# A nanobody at the helical face of a Death-on-curing protein

An alanine, small among its leucine and isoleucine neighbours, marks a nonpolar patch on a helix of the target, a bacterial protein of the Death-on-curing family. The binder is a nanobody modelled against this surface. All structures and binding effects described here are computed, and none is an experimental observation.

Target sequence: MTLAPVFLTLEQVLEAHREQLSLFGGSDGVRDQGLLDAALAMPRAGFGGQFAHEDIPAMAAAYLFHIVKNHPFFDGNKRVGADVALIFLALNGLKSLLTNEELVSLTLGVAEGRTSKKDATETLRRKTRRLRRGRKRP

Starting nanobody: EVQLVESGGGLVQPGGSLRLSCAASGFSFIISIMSWVRQAPGKGLEWIGRIDPNGEADYNPSLKSLVTISRDNSKNTLYLQMNSLRAEDTATYYCAREVFTTKALVYWGQGTTVTVSS

Structure prediction before any mutation:
Amino acid sequence: MTLAPVFLTLEQVLEAHREQLSLFGGSDGVRDQGLLDAALAMPRAGFGGQFAHEDIPAMAAAYLFHIVKNHPFFDGNKRVGADVALIFLALNGLKSLLTNEELVSLTLGVAEGRTSKKDATETLRRKTRRLRRGRKRP
Amino acid sequence: EVQLVESGGGLVQPGGSLRLSCAASGFSFIISIMSWVRQAPGKGLEWIGRIDPNGEADYNPSLKSLVTISRDNSKNTLYLQMNSLRAEDTATYYCAREVFTTKALVYWGQGTTVTVSS
């Protein structure tokens, strides 16, 4: 990975959470700040100057997986996890090819323990494409 | 507080061109999908298109040849270029932020009115 990934800030994740609640309802707020911080640290985690998650789809899967499994918000954890993963892909030049049904299935699989982080990574690798030549990053 | 403020509307003759702007504040514009929607007098809403954080745009197929959406992330501003305008393009034009997962439109502007008339 020769280009540095663009990661979301805590503020941007909190904005995504607020949007999900405005659309779908539920209790606002962070249930456990430590678990939120831990979830947001995972995509950029590394050792010896190398990321633990080897490519952009793996890092996106880490956002989805750890937000969903750590359950840091009172409500909206599944929706925020999915939303943040898609935002991260787009920030890093990839576009998701998942249908709404596939995204829901992936996210529910993670929440219910049927889908590992490795499985989510492989799904995202198969279901993303790099944006075409001639487009400029903002 | 989130604000979206459209501008650039007005009276234009058939065949003319117009560029609309949407100034955004109060949210992270650079991570957002932004959309344009219009509403002709007495009609329902018509989706024009969207643009993602990287500048990749998707358009309503019926309007694709007439419009171009662009963005300037340094100015938190969204643009709609319209060409070869016709009387049926008379409408109020709105910008909105689109949610990635649901494509639901949130945070709407007040709109800017474009009138295409001789």
């Amino acid at each position: 990975m020769t280009l540095a990934p663009v990661f979301l800030t805590l503020e941007q994740v909190l904005e995504a959470h607020r949007e999900q609640l405005s659309l779908f309802g539920g209790s606002d707020g962070v249930r456990d700040q430590g678990l939120l911080d831990a979830a947001l640290a995972m995509p950029r985690a590394g050792f010896g100057g190398q990321f633990a998650h080897e490519d952009i789809p793996a890092m996106a899967a880490a956002y989805l997986f750890h937000i969903v499994k750590n359950h840091p918000f009172f409500d909206g954890n599944k929706r925020v996890g999915a939303d943040v993963a898609l935002i991260f892909l787009a920030l890093n030049g990839l576009k998701s090819l998942l249908t709404n049904e596939e995204l829901v299935s992936l996210t529910l699989g993670v929440a219910e323990g049927r889908t590992s982080k490795k499985d989510a990574t492989e799904t995202l690798r198969r279901k993303t494409r790099r944006l075409r030549r001639g487009r400029k990053r903002p | 507080e989130v604000q979206l403020v459209e501008s650039g509307g007005g009276l234009v003759q058939p065949g003319g061109s117009l560029r609309l702007s949407c100034a955004a504040s109060g949210f992270s514009f650079i991570i957002s999908i932004m959309s344009w929607v219009r509403q002709a007098p007495g009609k329902g809403l018509e989706w024009i298109g969207r643009i993602d954080p990287n500048g990749e745009a998707d358009y309503n197929p019926s309007l694709k040849s007439l419009v171009t959406i662009s963005r300037d992330n340094s100015k938190n501003t969204l643009y709609l270029q319209m060409n070869s305008l016709r009387a049926e393009d008379t409408a109020t034009y709105y910008c909105a932020r689109e949610v990635f997962t649901t494509k639901a439109l949130v945070y709407w502007g007040q709109g800017t009115t474009v009138t295409v008339s001789s």

Numbering runs sequentially along each chain and follows no antibody convention. Each candidate adds one mutation to the baseline, the best design so far, and is compared with it.

## CDR3 and the target helices

The first candidate, F100G, removes the CDR3 ring that rests on the target's Leu86, Ile87 and Ala90. The variant is predicted to lose a great deal of affinity, and the baseline stands. No reliable bound arrangement emerges, probably because glycine leaves the patch uncovered and makes the loop more flexible.

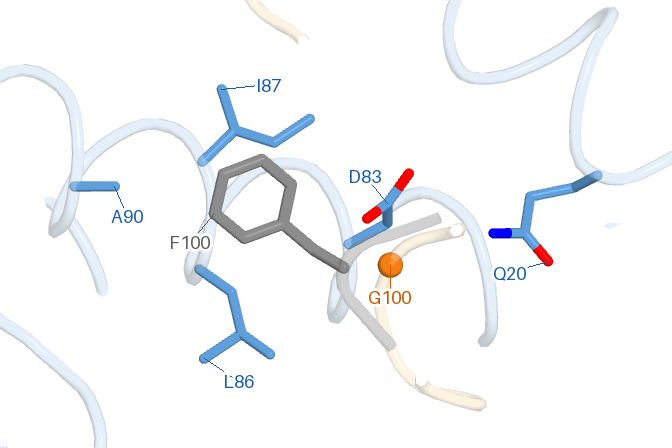
F100G near target Leu86, Ile87 and Ala90, with the old side chain in gray, the new in orange and target residues in blue. Here and below, any dashes link polar atoms that lie close in one sampled model; the text goes by what most predictions agree on, which may be fewer bonds.

V99N puts an amide in place of a CDR3 valine that touches target Leu23. Relative to the baseline, predicted binding improves, and the mutation is carried forward. Asn99 still meets Leu23 and adds a hydrogen bond to target Glu19. That bond seems to outweigh the losses nearby: binder Arg97 and Ala104 stop packing against Glu19 and Leu23, respectively, and binder Thr101 gives up its hydrogen bond to target Gln20.

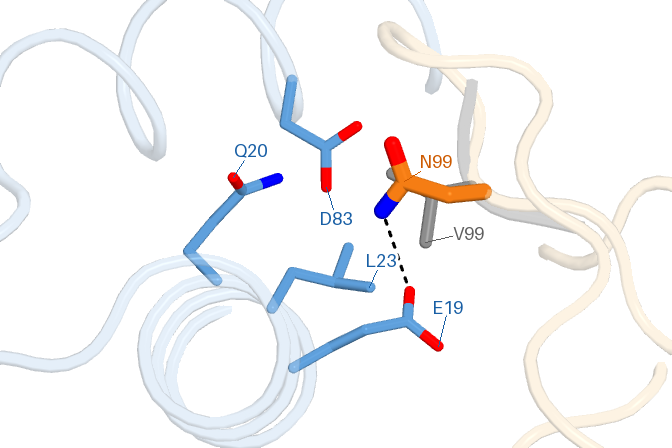
V99N with target Glu19, Gln20 and Leu23.

T101S removes a methyl group from the CDR3 threonine lying against target Ala82, Asp83, Leu86 and Leu103. The modelled grip neither tightens nor loosens appreciably, so threonine stays. Serine loses touch with the leucines but hydrogen-bonds to Asp83 through both side chain and backbone, while binder Asn54 gains a bond to the backbone of target Ala90. Polar gains appear to offset the lost packing.

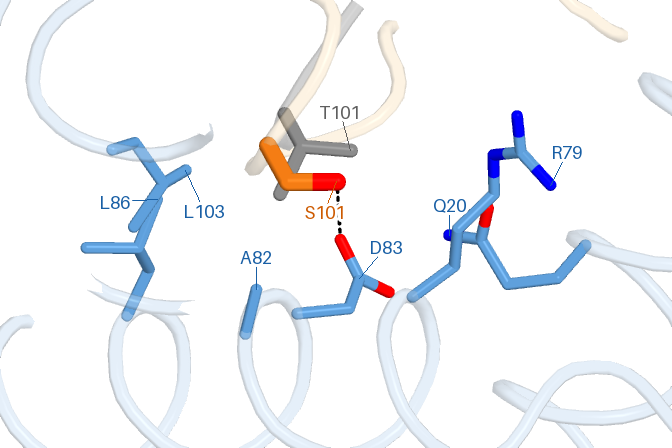
T101S among target Ala82, Asp83, Leu86 and Leu103.

## The CDR2 and CDR1 flanks

In CDR2, N54Q lengthens an asparagine that touches target Leu131 and Arg135 and hydrogen-bonds to the latter. The mutation makes for an essentially unchanged binder in the prediction and is not retained. Glutamine instead leans on target Leu91 and bonds to its backbone, apparently an even exchange.

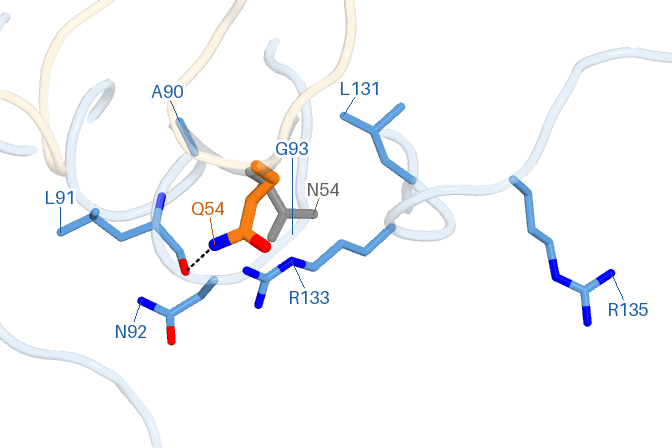
N54Q with target Leu91, Leu131 and Arg135.

S28D places a carboxylate in CDR1, where serine hydrogen-bonds to target Glu15 through its hydroxyl and its backbone. Computed binding comes out weaker than for the baseline, which keeps serine. Aspartate preserves the backbone bond, but its side chain bonds to target Gln12 instead. Repulsion from the like-charged Glu15 is a plausible cost.

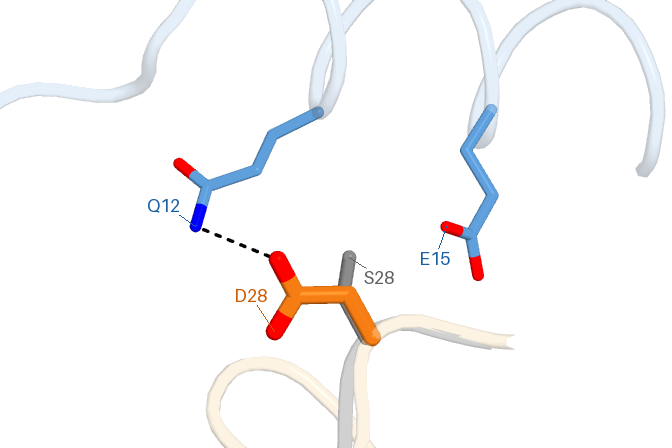
S28D beside target Gln12 and Glu15.

Also in CDR1, I30N replaces an isoleucine that only grazes target Gln12 and Leu91. This candidate is expected to keep roughly the affinity of the baseline and is not adopted. Asparagine is just as peripheral, although binder Asn99 gains packing against target Glu19. Position 30 probably lies too near the edge for this change in polarity to matter.

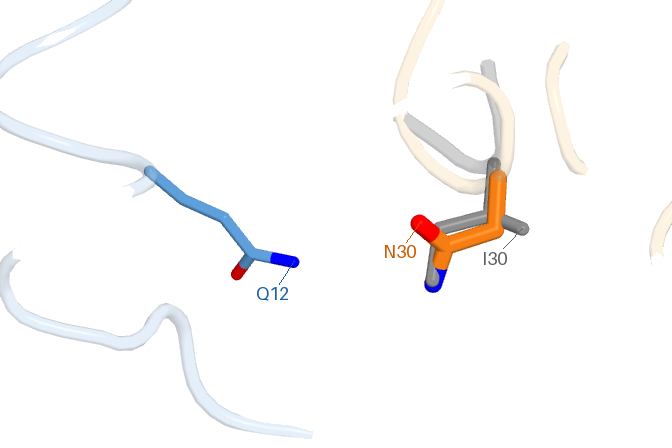
I30N next to target Gln12.

N54E introduces an acid at the CDR2 asparagine that contacts target Leu131 and Arg135. Predicted binding deteriorates sharply, and the baseline is kept. The complex is too uncertain for its contacts to explain the result. Since the similarly sized glutamine is tolerated, charge is the likely cause: despite the nearby arginines, a carboxylate might end up facing backbone carbonyls and nonpolar surface.

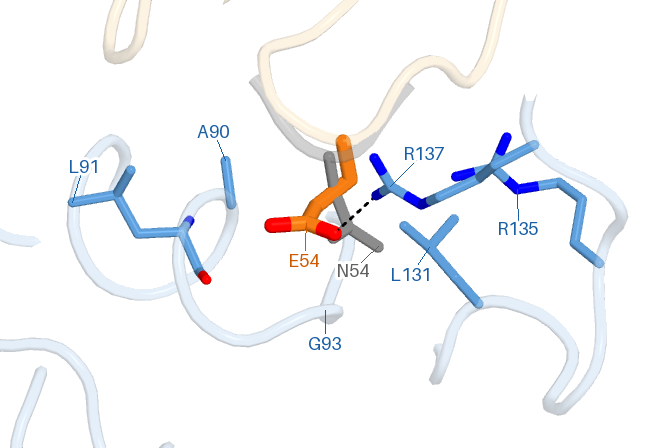
N54E with target Ala90, Leu91, Leu131 and Arg135.

## The nonpolar patch

F100L substitutes a branched aliphatic side chain for the CDR3 ring on target Leu86, Ile87 and Ala90. The modelled grip loosens greatly, so phenylalanine remains. As with glycine, the nanobody cannot be placed with confidence. Hydrophobicity alone seems insufficient, and the patch may require the reach and broad face of a ring.

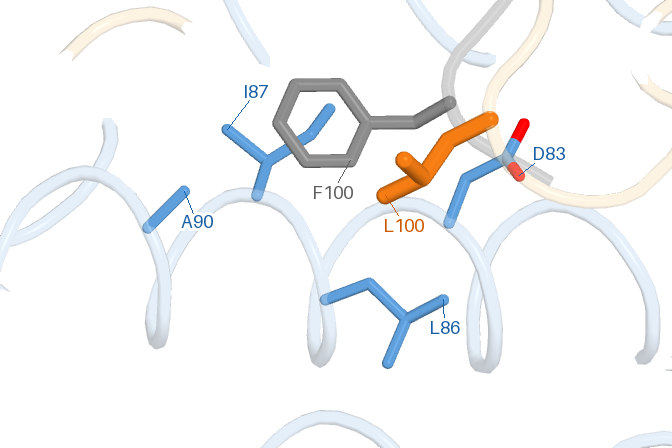
F100L with target Leu86, Ile87 and Ala90.

I31L moves the branch point of a CDR1 side chain that sits against target Gln12, Ile87 and Leu91. It makes for a worse binder by prediction and is set aside. Leucine touches the same residues, and binder Asn54 even gains a hydrogen bond to the backbone of target Ala90, so the contacts do not explain the loss. Isoleucine's shape may simply fit better.

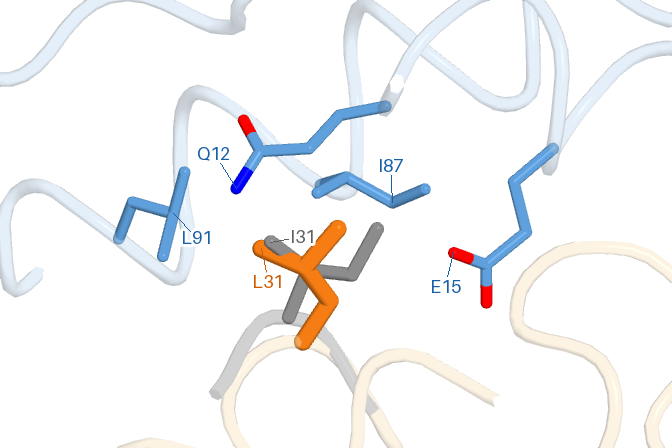
I31L among target Gln12, Ile87 and Leu91.

D52W installs a large indole in CDR2, where aspartate scarcely reaches target Ala90 and Leu131. Predicted binding comes out stronger, and D52W joins V99N in the baseline. Tryptophan lies against both residues and target Lys95, while binder Glu56 now touches target Arg132 and hydrogen-bonds to its backbone. The indole probably fills a gap, burying nonpolar surface that a short, charged side chain cannot cover.

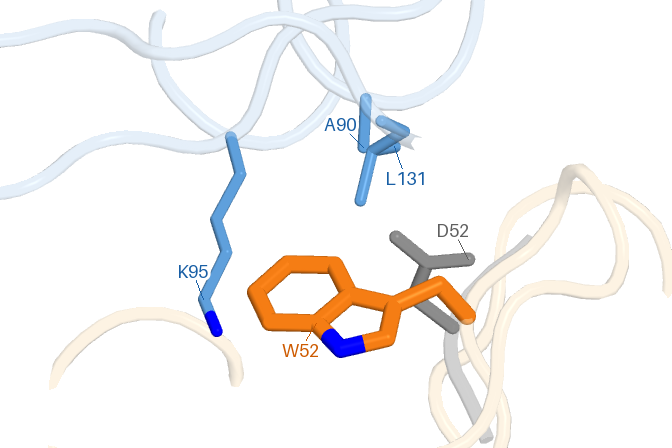
D52W with target Ala90, Lys95 and Leu131.

## The charged margins

E56W replaces that CDR2 glutamate, which forms a salt bridge with target Arg129, rests on target Leu131 and Arg132, and bonds to the Arg132 backbone. The variant is predicted to keep about the same affinity, and glutamate stays. Tryptophan retains the packing without the polar links, and the salt bridge from binder Asp58 to target Lys95 also disappears. Either these links contribute little, as is common near solvent, or the larger ring compensates.

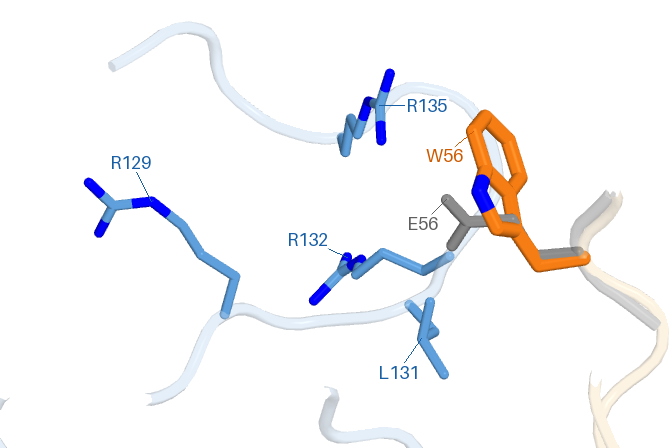
E56W beside target Arg129, Leu131 and Arg132.

In CDR3, V106N exchanges a valine lying on target Glu19 and Leu23 for an amide. Computed binding deteriorates, and the baseline keeps valine. Asparagine merely brushes Leu23 and, unlike binder Asn99, finds no hydrogen bond in return. Lost packing is the likely cause, perhaps compounded by the loss of links from binder Ser28, Glu56 and Asp58 to target Glu15, Arg132 and Lys95, respectively.

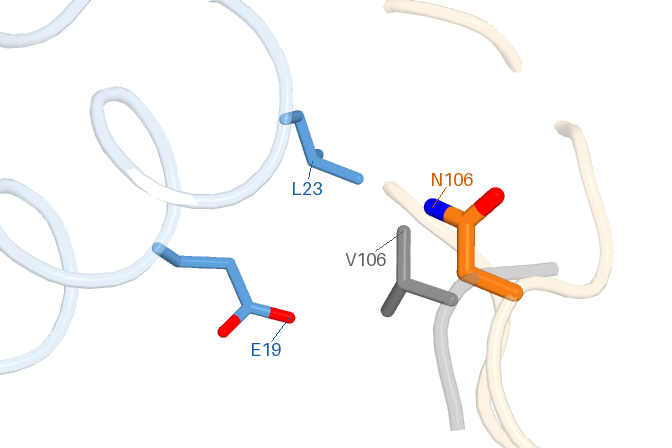
V106N with target Glu19 and Leu23.

## Around the target's Ala90

P53Y puts a bulky phenol in place of the CDR2 proline seated on target Ala90. The predicted grip loosens severely, and proline is retained. There is no dependable complex to inspect, but tyrosine may be too large for so close an approach, and the loop may need proline's constraint on its backbone.

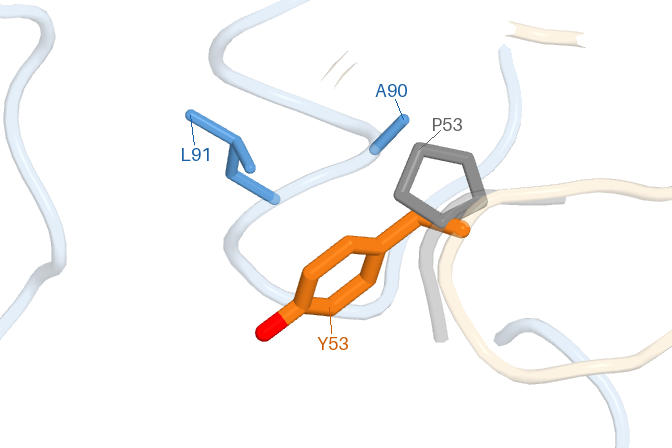
P53Y next to target Ala90 and Leu91.

N54L gives the adjacent CDR2 position a nonpolar side chain, where the baseline's asparagine now rests on target Leu131. The mutation makes for a far better predicted binder and enters the baseline. Leucine only skims target Ala90, Leu91, Asn92, Gly93 and Arg133, while the side chain of binder Ser28 switches its hydrogen bond from target Glu15 to Gln12. Such light contacts do not account for so large a gain. Leucine may cost less than an amide to withdraw from water at this helix end.

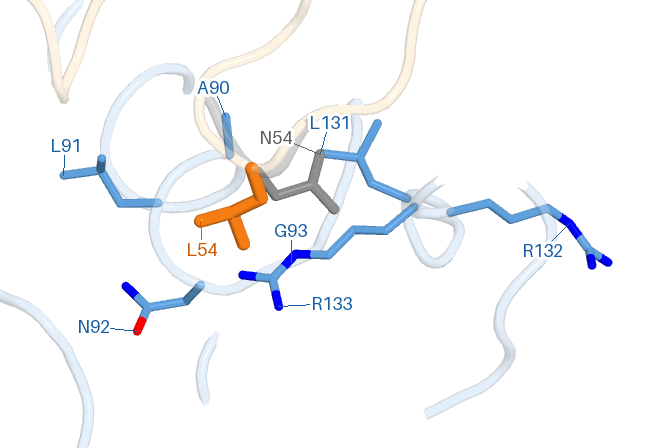
N54L with target Ala90, Leu91, Asn92, Gly93 and Leu131.

L54Q returns an amide to this position, replacing the leucine that skims the helix end and target Arg133. Modelled binding comes out weaker, so leucine stays. Glutamine has the same faint contacts; binder Ser28 turns back from target Gln12 to Glu15, and binder Thr101 gains contact with target Ala82. The result fits the earlier near-equivalence of glutamine and asparagine, and suggests that polarity matters more here than length.

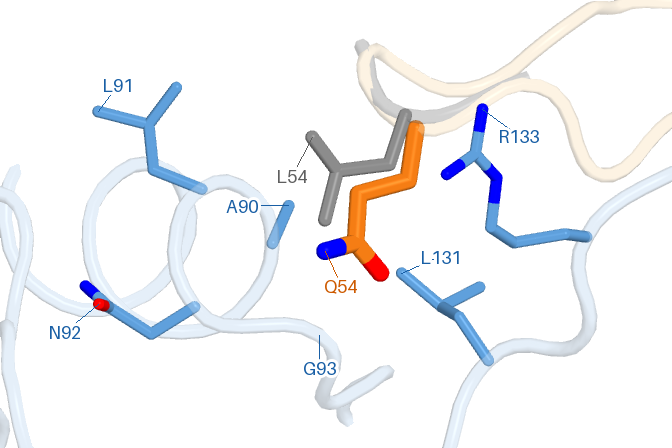
L54Q with target Ala90, Leu91, Asn92, Gly93 and Arg133.

F100Y adds a hydroxyl to the CDR3 ring covering target Leu86, Ile87 and Ala90. The variant is predicted to gain affinity and becomes the baseline. Tyrosine covers the same residues with no new hydrogen bond, and binder Thr101 loses contact with Leu86, so the contacts leave the gain unexplained. Keeping the aromatic face probably distinguishes it from glycine and leucine.

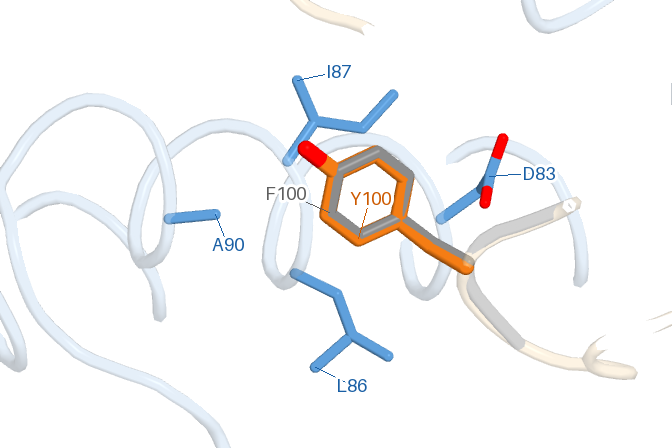
F100Y with target Asp83, Leu86, Ile87 and Ala90.

## The interface as a whole

The best design combines D52W, N54L, V99N and F100Y. Its interface is modelled with confidence, and its predicted binding is far better than that of the starting nanobody.

Final sequence: EVQLVESGGGLVQPGGSLRLSCAASGFSFIISIMSWVRQAPGKGLEWIGRIWPLGEADYNPSLKSLVTISRDNSKNTLYLQMNSLRAEDTATYYCARENYTTKALVYWGQGTTVTVSS

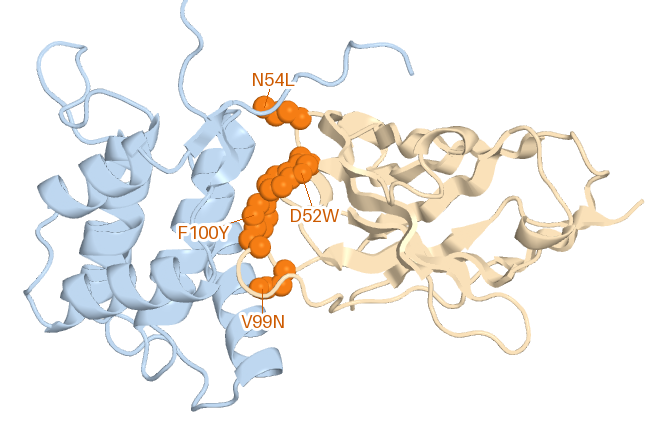
The whole final complex, with the target in pale blue, the binder in pale orange and side chains that differ from the start as orange spheres.

The predictions favor a binder that covers the target's nonpolar patch of Leu86, Ile87, Ala90 and Leu91 with well-matched shapes. On the nanobody, this means an aromatic ring at 100, preferably tyrosine, with isoleucine at 31 and proline at 53. Tryptophan at 52 extends the cover toward target Lys95 and Leu131, and leucine at 54 suits the helix end. Opposite target Glu19 and Leu23, the favored binder residues are a hydrogen-bonding asparagine at 99 and a nonpolar valine at 106. Binder positions 30, 56 and 101 tolerate the substitutions tried.

The predictions disfavor acids at binder positions 28 and 54, glycine or leucine at 100, leucine at 31, tyrosine at 53 and asparagine at 106.